# Reshaping a minibinder against a Uma2 family endonuclease

The target was a Uma2 family endonuclease from Sulfurivirga, or possibly one domain of it.

Target sequence: MPALPYLHYTVKDYEQWPGDWELIEGHPVAMSPAPTLAHQRLNFLIMMALENSLAACEACQAIPDAQWRIDSDTVLRPDGVVICYQPQQYLTRAPEVVVEIISPSTAAIDEHYKFERYAIEGVRHYLLVYGEEKRVRHYVRNQQGQFVLANDRPQGVLKLPLSQGCEAQIDWDEIFKSFSKVLSSAR

Starting binder: GEEGFKKFRDELLKLIDKKPPELVKNLLKLHIIGMMGYALAKGMPPPPSPDEDKKLTKEKVIKMAKDQVKKVKDKEIRETAEKYIKEME

Co-folded model of the target and the binder:
Amino acid sequence: MPALPYLHYTVKDYEQWPGDWELIEGHPVAMSPAPTLAHQRLNFLIMMALENSLAACEACQAIPDAQWRIDSDTVLRPDGVVICYQPQQYLTRAPEVVVEIISPSTAAIDEHYKFERYAIEGVRHYLLVYGEEKRVRHYVRNQQGQFVLANDRPQGVLKLPLSQGCEAQIDWDEIFKSFSKVLSSAR
Amino acid sequence: GEEGFKKFRDELLKLIDKKPPELVKNLLKLHIIGMMGYALAKGMPPPPSPDEDKKLTKEKVIKMAKDQVKKVKDKEIRETAEKYIKEME
């Protein structure tokens, strides 16, 4: 019995797609059609805190919802990044920080596939944010290119050393205090 | 049907913490296939393609699932996957 050919899309195919997709090793993965207000609020608070902490750092910036073209068949769209280089229209190099706000529908990809892929690509800090639990897992890439858990429940100001002598900072207590307004209303 | 894609997507991941790294990669690939099938079953428009052979359809997702399962040597993964593939059809 003849086998059907595998579907394998490329970045060139992806460029023509309407809607919000990621491309994972040639396979289209639909993003949520609309993130919840809670997700949007939390991402905004995180990006604002990261950007404000970089005010004296000319080299680095926080960017929400960036498109990252990793190779010919993989395009990822992390919730937030910090980069310390001048990007073109899209990211083609690893950010120094990646933030993923975890939902049940994305957890497997964020906690397993992206966890490994971001380490391979050279991301320094990986932050997995569990908004309802008010919990953050902070992984740091070691000299062997692997993510190691640095903090499972940071409280207060978390410092994120970056290249170029810069350092991002984020006060998780303040983030979740501000975020609780939306959680109380949404519940 | 839709429930078959959902269970294929979700039930195989319950094995992920029990399996060695090479099998984790197999489980993630199967999970991605299940995500594609579930999105189509929920009515998300597929990516457009001028080539009919490259159009993403539920039938092609089911074929991808069957072909990928044949590559997995682990009995538990295969039996779990095959159970829910039957429910996709």

All structures and binding outcomes here were predicted by computer, not measured.

## Step 1: L13Q

L13Q, in the binder's first helix, was predicted to improve binding. Leucine had rested against target Ala108. Glutamine kept that contact and added a hydrogen bond to the backbone of target Pro104, so a side chain with a polar tip may suit this spot. This became the working design.

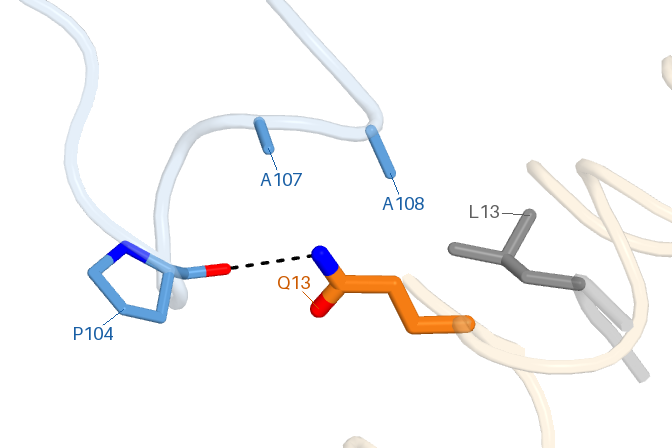
L13Q beside target Pro104, Ala107 and Ala108, with the old side chain gray, the new one orange and target residues blue. Throughout, dashed lines are the polar contacts of just the one model drawn; the text goes by what most predictions agree on, which may be fewer bonds.

## Step 2: A41E

A41E, in helix 2, ranked about the same and was not kept. Neither alanine nor glutamate made lasting contact with the target. Binder Gln13 lost its hydrogen bond at no evident cost, a reason not to lean too heavily on that bond as an explanation.

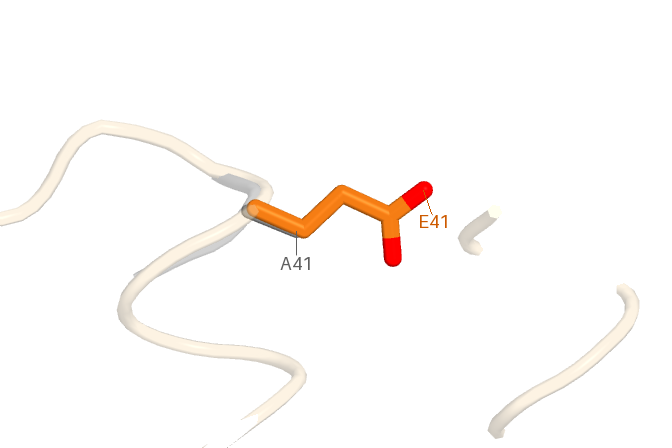
A41E, with no target residue near enough to draw.

## Step 3: K29N and L56F

Together, K29N in helix 2 and L56F in the long loop ranked worse. Binder Asn29 reached target Pro2, while the phenylalanine gained contact with target Trp21 and Pro28 but lost leucine's backbone hydrogen bond to target Tyr9. The bulky ring may have shifted the loop, though neither replacement was tested alone. Both were dropped.

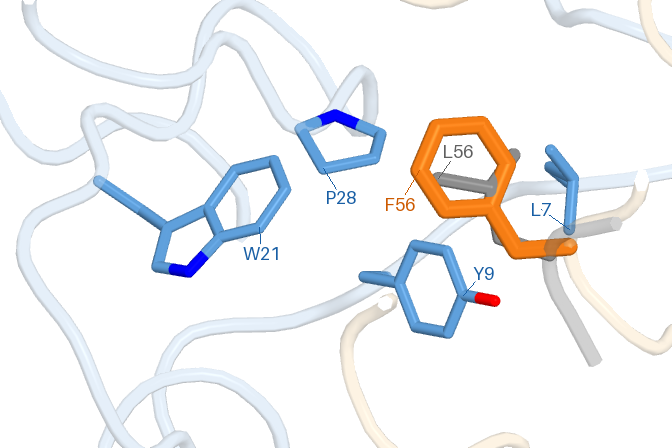
L56F with target Leu7, Tyr9, Trp21 and Pro28.

## Step 4: K29N and P45S

Pairing K29N with the loop replacement P45S was predicted to bind far better. Where binder Lys29 had lacked a stable partner, asparagine now hydrogen-bonded to the backbone of target Pro2 and lay against target Leu4. Serine, like the proline before it, only grazed target Trp21, but neighboring binder Pro46 settled against target Tyr9, Trp17 and Trp21.

Removing a rigid proline may have let the loop fit these aromatic rings while the short amide secured the target's N-terminus. The credit could not be divided, and both replacements entered the working design.

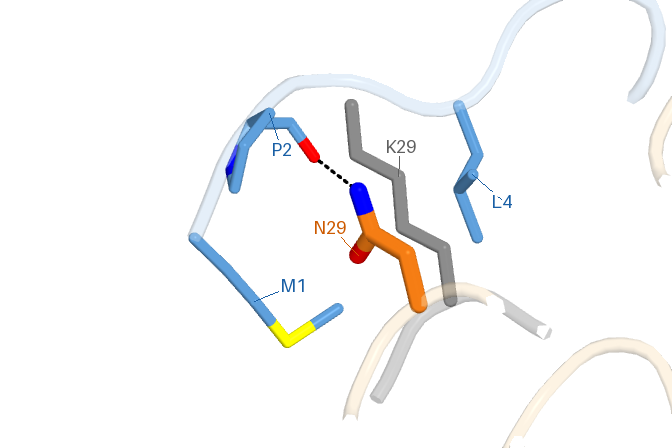
K29N with target Met1, Pro2 and Leu4.

## Step 5: P46I

The calculation disfavored P46I, in the loop. Isoleucine touched the same target residues as proline (Tyr9, Trp17, Trp21 and Pro28), so the local contacts did not explain the result. Proline's ring may hold the loop in a useful shape.

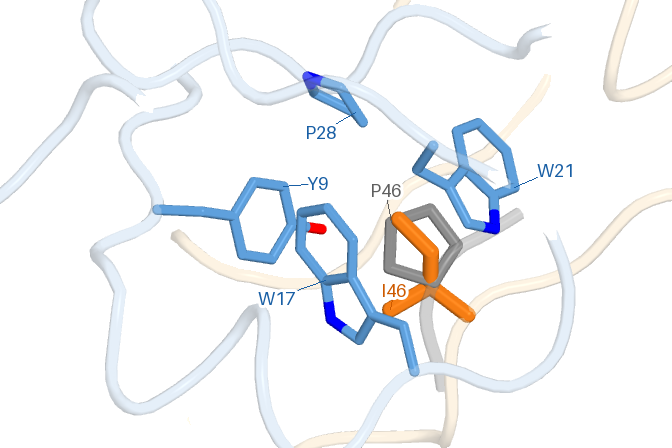
P46I among target Tyr9, Trp17, Trp21 and Pro28.

## Step 6: I32G

I32G, in helix 2, ranked far worse. Isoleucine had nestled against target Met1 and Ile109, whereas the glycine variant could not be placed reliably on the target. Glycine removes the hydrophobic side chain and tends to loosen helices, and either effect could have mattered.

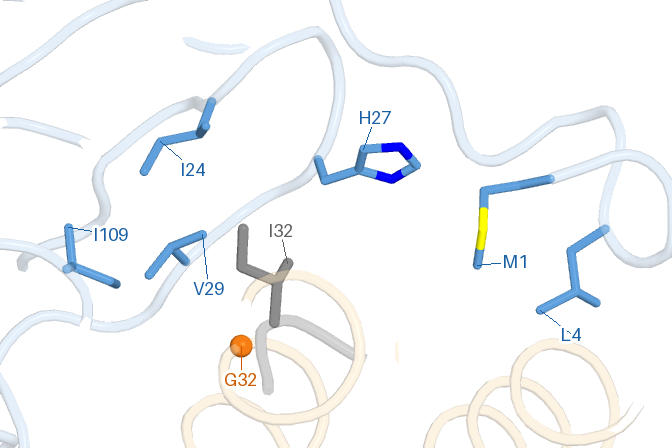
I32G with target Met1, Leu4, Ile24, His27, Val29 and Ile109.

## Step 7: L28Q and K63Y

L28Q in helix 2, combined with K63Y in helix 3, was predicted to impair binding severely. Leucine had met target Ala108, His112 and Tyr113; glutamine kept only His112 of these and picked up target Met1. Binder position 63 stayed against target Tyr6. A polar amide in a largely hydrophobic site was a plausible cause, but the tyrosine could not be excluded.

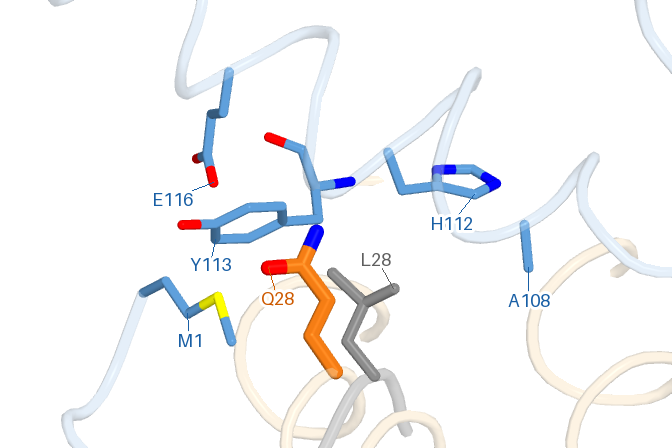
L28Q with target Met1, Ala108, His112, Tyr113 and Glu116.

## Step 8: I32M

The helix 2 replacement I32M was strongly disfavored by the calculation. Methionine contacted target Ile24 and Val29 in place of Met1 and Ile109, and binder Asn29 and Ile33 both came away from target Leu4. With glycine also faring badly, the site seemed to need isoleucine's compact, branched shape as well as its hydrophobicity.

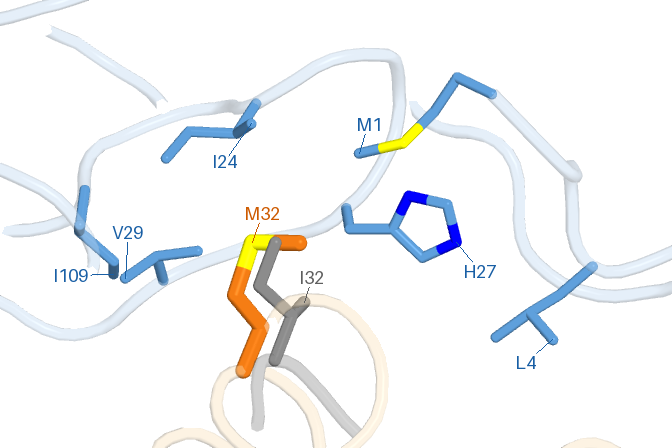
I32M with target Met1, Leu4, Ile24, His27, Val29 and Ile109.

## Step 9: P47Q and K55F

A design carrying P47Q and K55F, both in the loop, was predicted to bind far worse. Proline had sat against target Trp17 and Pro18, while glutamine merely brushed the tryptophan. Binder position 55 made only glancing contact before and after. The main-chain hydrogen bond between binder Asp53 and target His8 also vanished, suggesting that the pair had disturbed the wider loop.

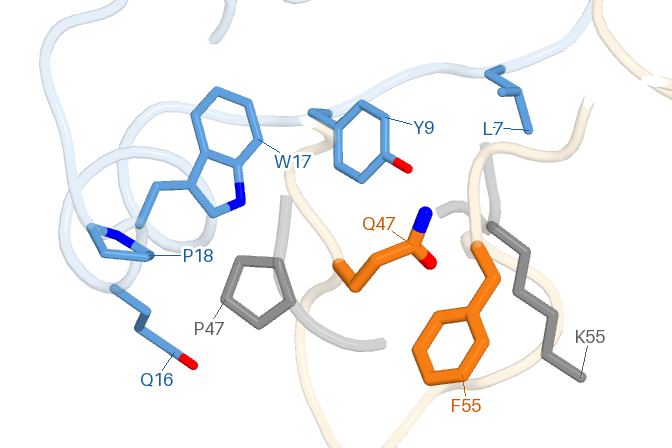
P47Q and K55F with target Leu7, Tyr9, Gln16, Trp17 and Pro18.

## Step 10: D17E and D53E

D17E in helix 1 and D53E in the loop were jointly predicted to destabilize the complex. Binder Asp17 had been close to the similarly charged target Glu111, and binder Asp53 had paired its backbone with that of target His8. Neither glutamate engaged the target steadily. Losing the hydrogen bond may have outweighed any relief from repulsion.

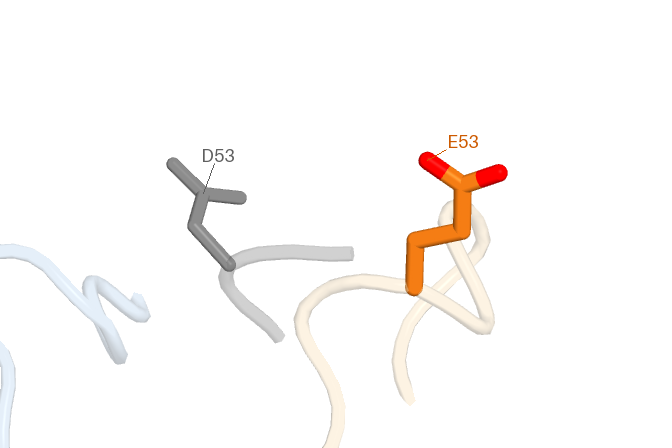
D53E, with the old binder overlaid on the new pose and no target residue near enough to draw.

## Step 11: K60Q

K60Q, in helix 3, ranked worse. Lysine had hydrogen-bonded to the backbone of target Tyr6 and lain along target Leu7, whereas glutamine only skimmed that leucine. The shorter side chain probably lacked the reach to do both jobs.

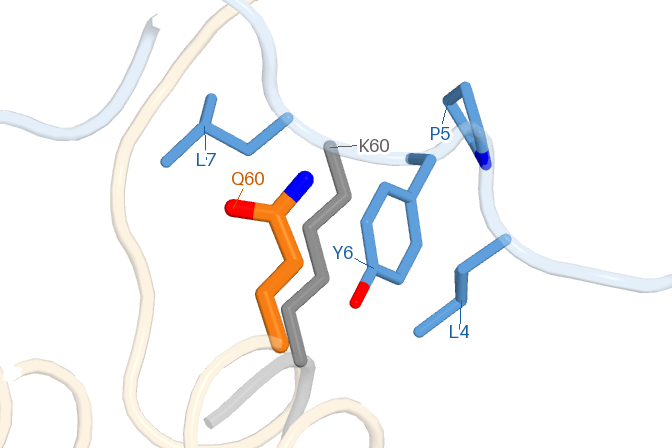
K60Q with target Leu4, Pro5, Tyr6 and Leu7.

## Step 12: D53I and Q68L

Combining D53I in the loop with Q68L in helix 3 was predicted to destabilize the complex greatly. The aspartate's backbone bond to target His8 and the glutamine's contact with target Leu4 disappeared, and neither new residue found a partner. Binder Lys54 also lost its backbone bond to target Tyr9. The loop may have loosened, though either replacement could have been responsible.

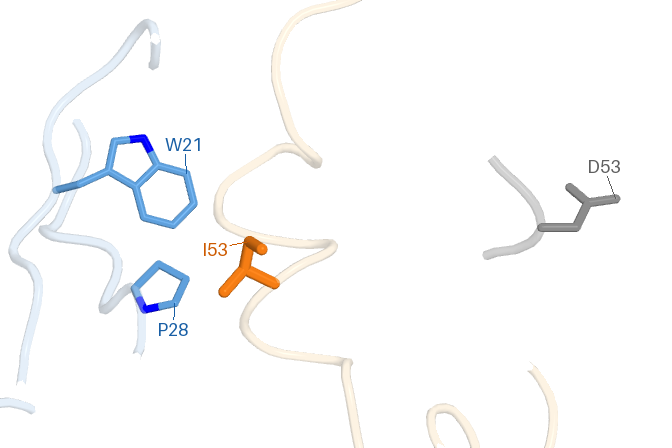
D53I with target Trp21 and Pro28, the old binder overlaid on the new pose.

## Step 13: L56E

The loop replacement L56E was predicted to impair binding. Leucine had leaned on target Leu7 while its backbone bonded to target Tyr9, and glutamate did neither. Phenylalanine had lost the same bond in step 3, so a medium-sized hydrophobic side chain may position this backbone best.

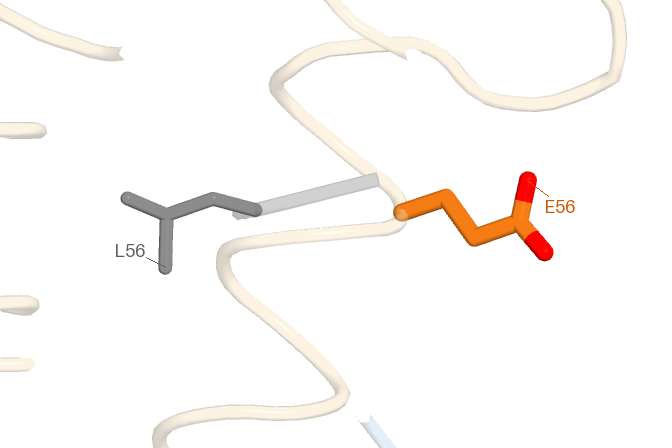
L56E, with the old binder overlaid on the new pose and no target residue within drawing range.

## Step 14: M64N

With M64N in helix 3, the design ranked far worse. Methionine had spanned target Leu4, Tyr6 and Leu7, but asparagine reached only the leucines. Farther away, binder Gln13 lost its hold on target Pro104 and Ala108. A short polar residue was probably poor cover for the hydrophobic stretch that methionine had occupied.

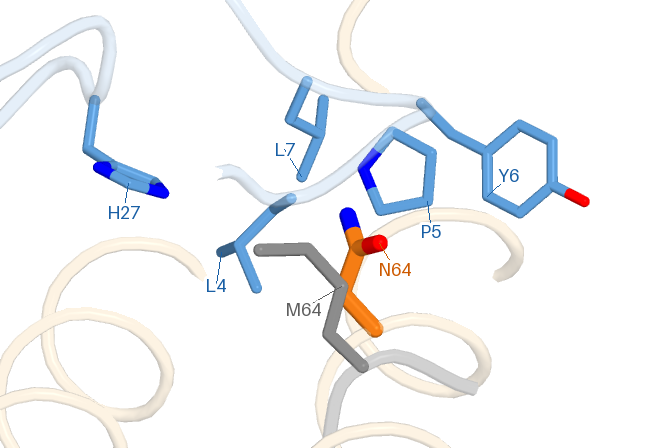
M64N with target Leu4, Pro5, Tyr6, Leu7 and His27.

## Step 15: K25H and N29T

The helix 2 pair K25H and N29T was disfavored by the calculation. Histidine gave up lysine's salt bridge to target Glu116 and its contact with target Pro2. Threonine lost asparagine's hydrogen bond to that proline's backbone and only grazed the target's N-terminal residues. Either lost polar link might explain the result.

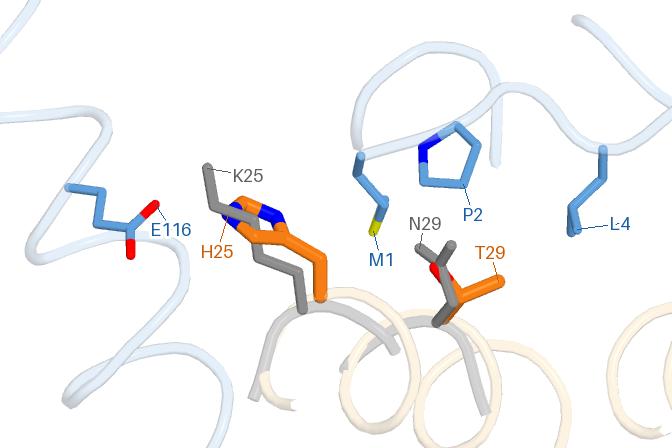
K25H and N29T with target Met1, Pro2, Leu4 and Glu116.

## Step 16: L28A

L28A, in helix 2, was predicted to bind worse. Leucine's contacts with target Ala108, His112 and Tyr113 shrank to faint touches on target Met1 and Tyr113. Because alanine suits helices well, lost hydrophobic surface was a likelier cause than a weakened helix.

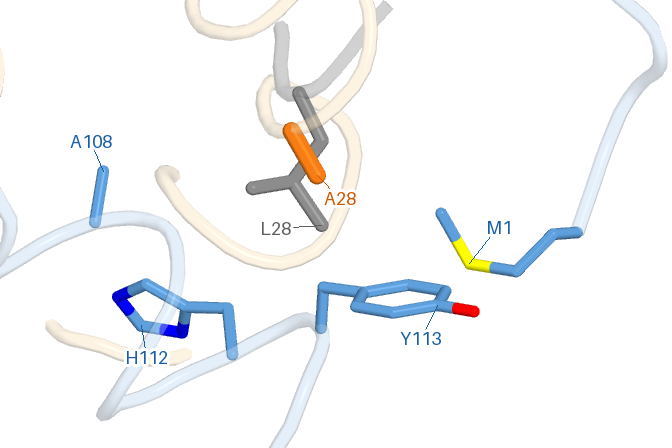
L28A with target Met1, Ala108, His112 and Tyr113.

## Step 17: I33M

I33M, also in helix 2, ranked worse. Isoleucine had pressed against target Leu4, but methionine found no stable contact, and binder Asn29 slipped off that leucine too. As at binder position 32, a flexible chain seemed a poor substitute for a branched one.

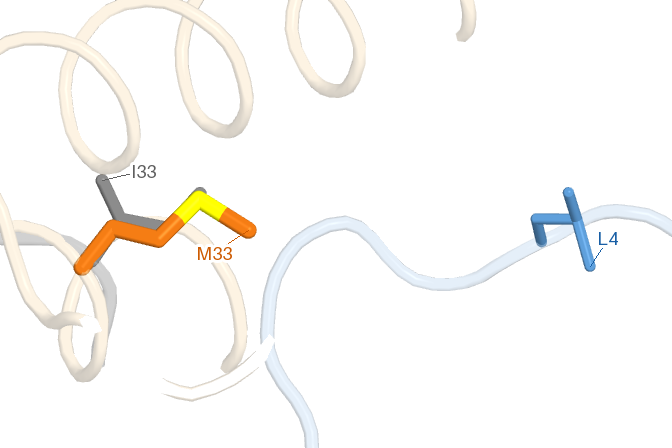
I33M with target Leu4.

## The resulting design

The best design was the working design from step 4, which carried L13Q, K29N and P45S. It ranked far better than the starting binder, and its interface was predicted with confidence.

Final binder: GEEGFKKFRDELQKLIDKKPPELVKNLLNLHIIGMMGYALAKGMSPPPSPDEDKKLTKEKVIKMAKDQVKKVKDKEIRETAEKYIKEME

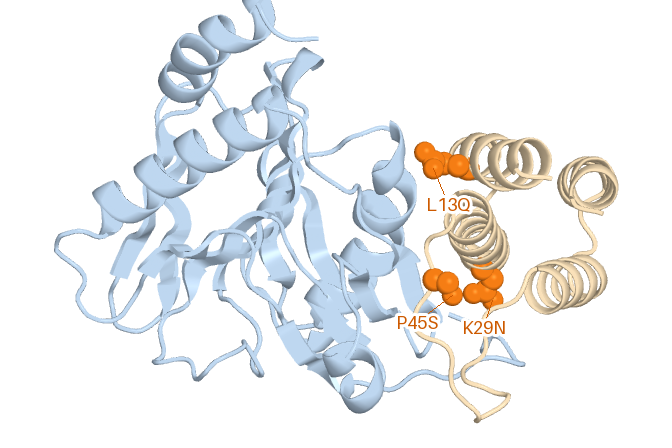
The whole final complex, with the target pale blue, the binder pale orange and the side chains changed by L13Q, K29N and P45S as orange spheres.

## What this target wants from a binder

The predictions favored closely fitted hydrophobic side chains. On binder helix 2, these were Leu28 against target Ala108, His112 and Tyr113, Ile32 against target Met1 and Ile109, and Ile33 against target Leu4. On helix 3, binder Met64 covered target Leu4, Tyr6 and Leu7. Among single replacements, those at binder positions 32 and 64 cost the most.

Around these, the predictions favored polar side chains able to reach a partner: binder Gln13, Asn29 and Lys60 for the target backbone at Pro104, Pro2 and Tyr6, respectively, and binder Lys25 for target Glu116. In the binder loop, they favored Ser45 followed by Pro46 and Pro47 against the target's aromatic patch, with Asp53, Lys54 and Leu56 making backbone bonds to target His8 and Tyr9. Binder positions 25, 29, 45, 47 and 53 changed only in pairs and position 54 never changed, so their individual roles remained less certain.

The changes to avoid, by these predictions, were shrinking the hydrophobic anchors or making them polar, swapping the interface isoleucines for methionine, and pulling the loop backbone away from the target.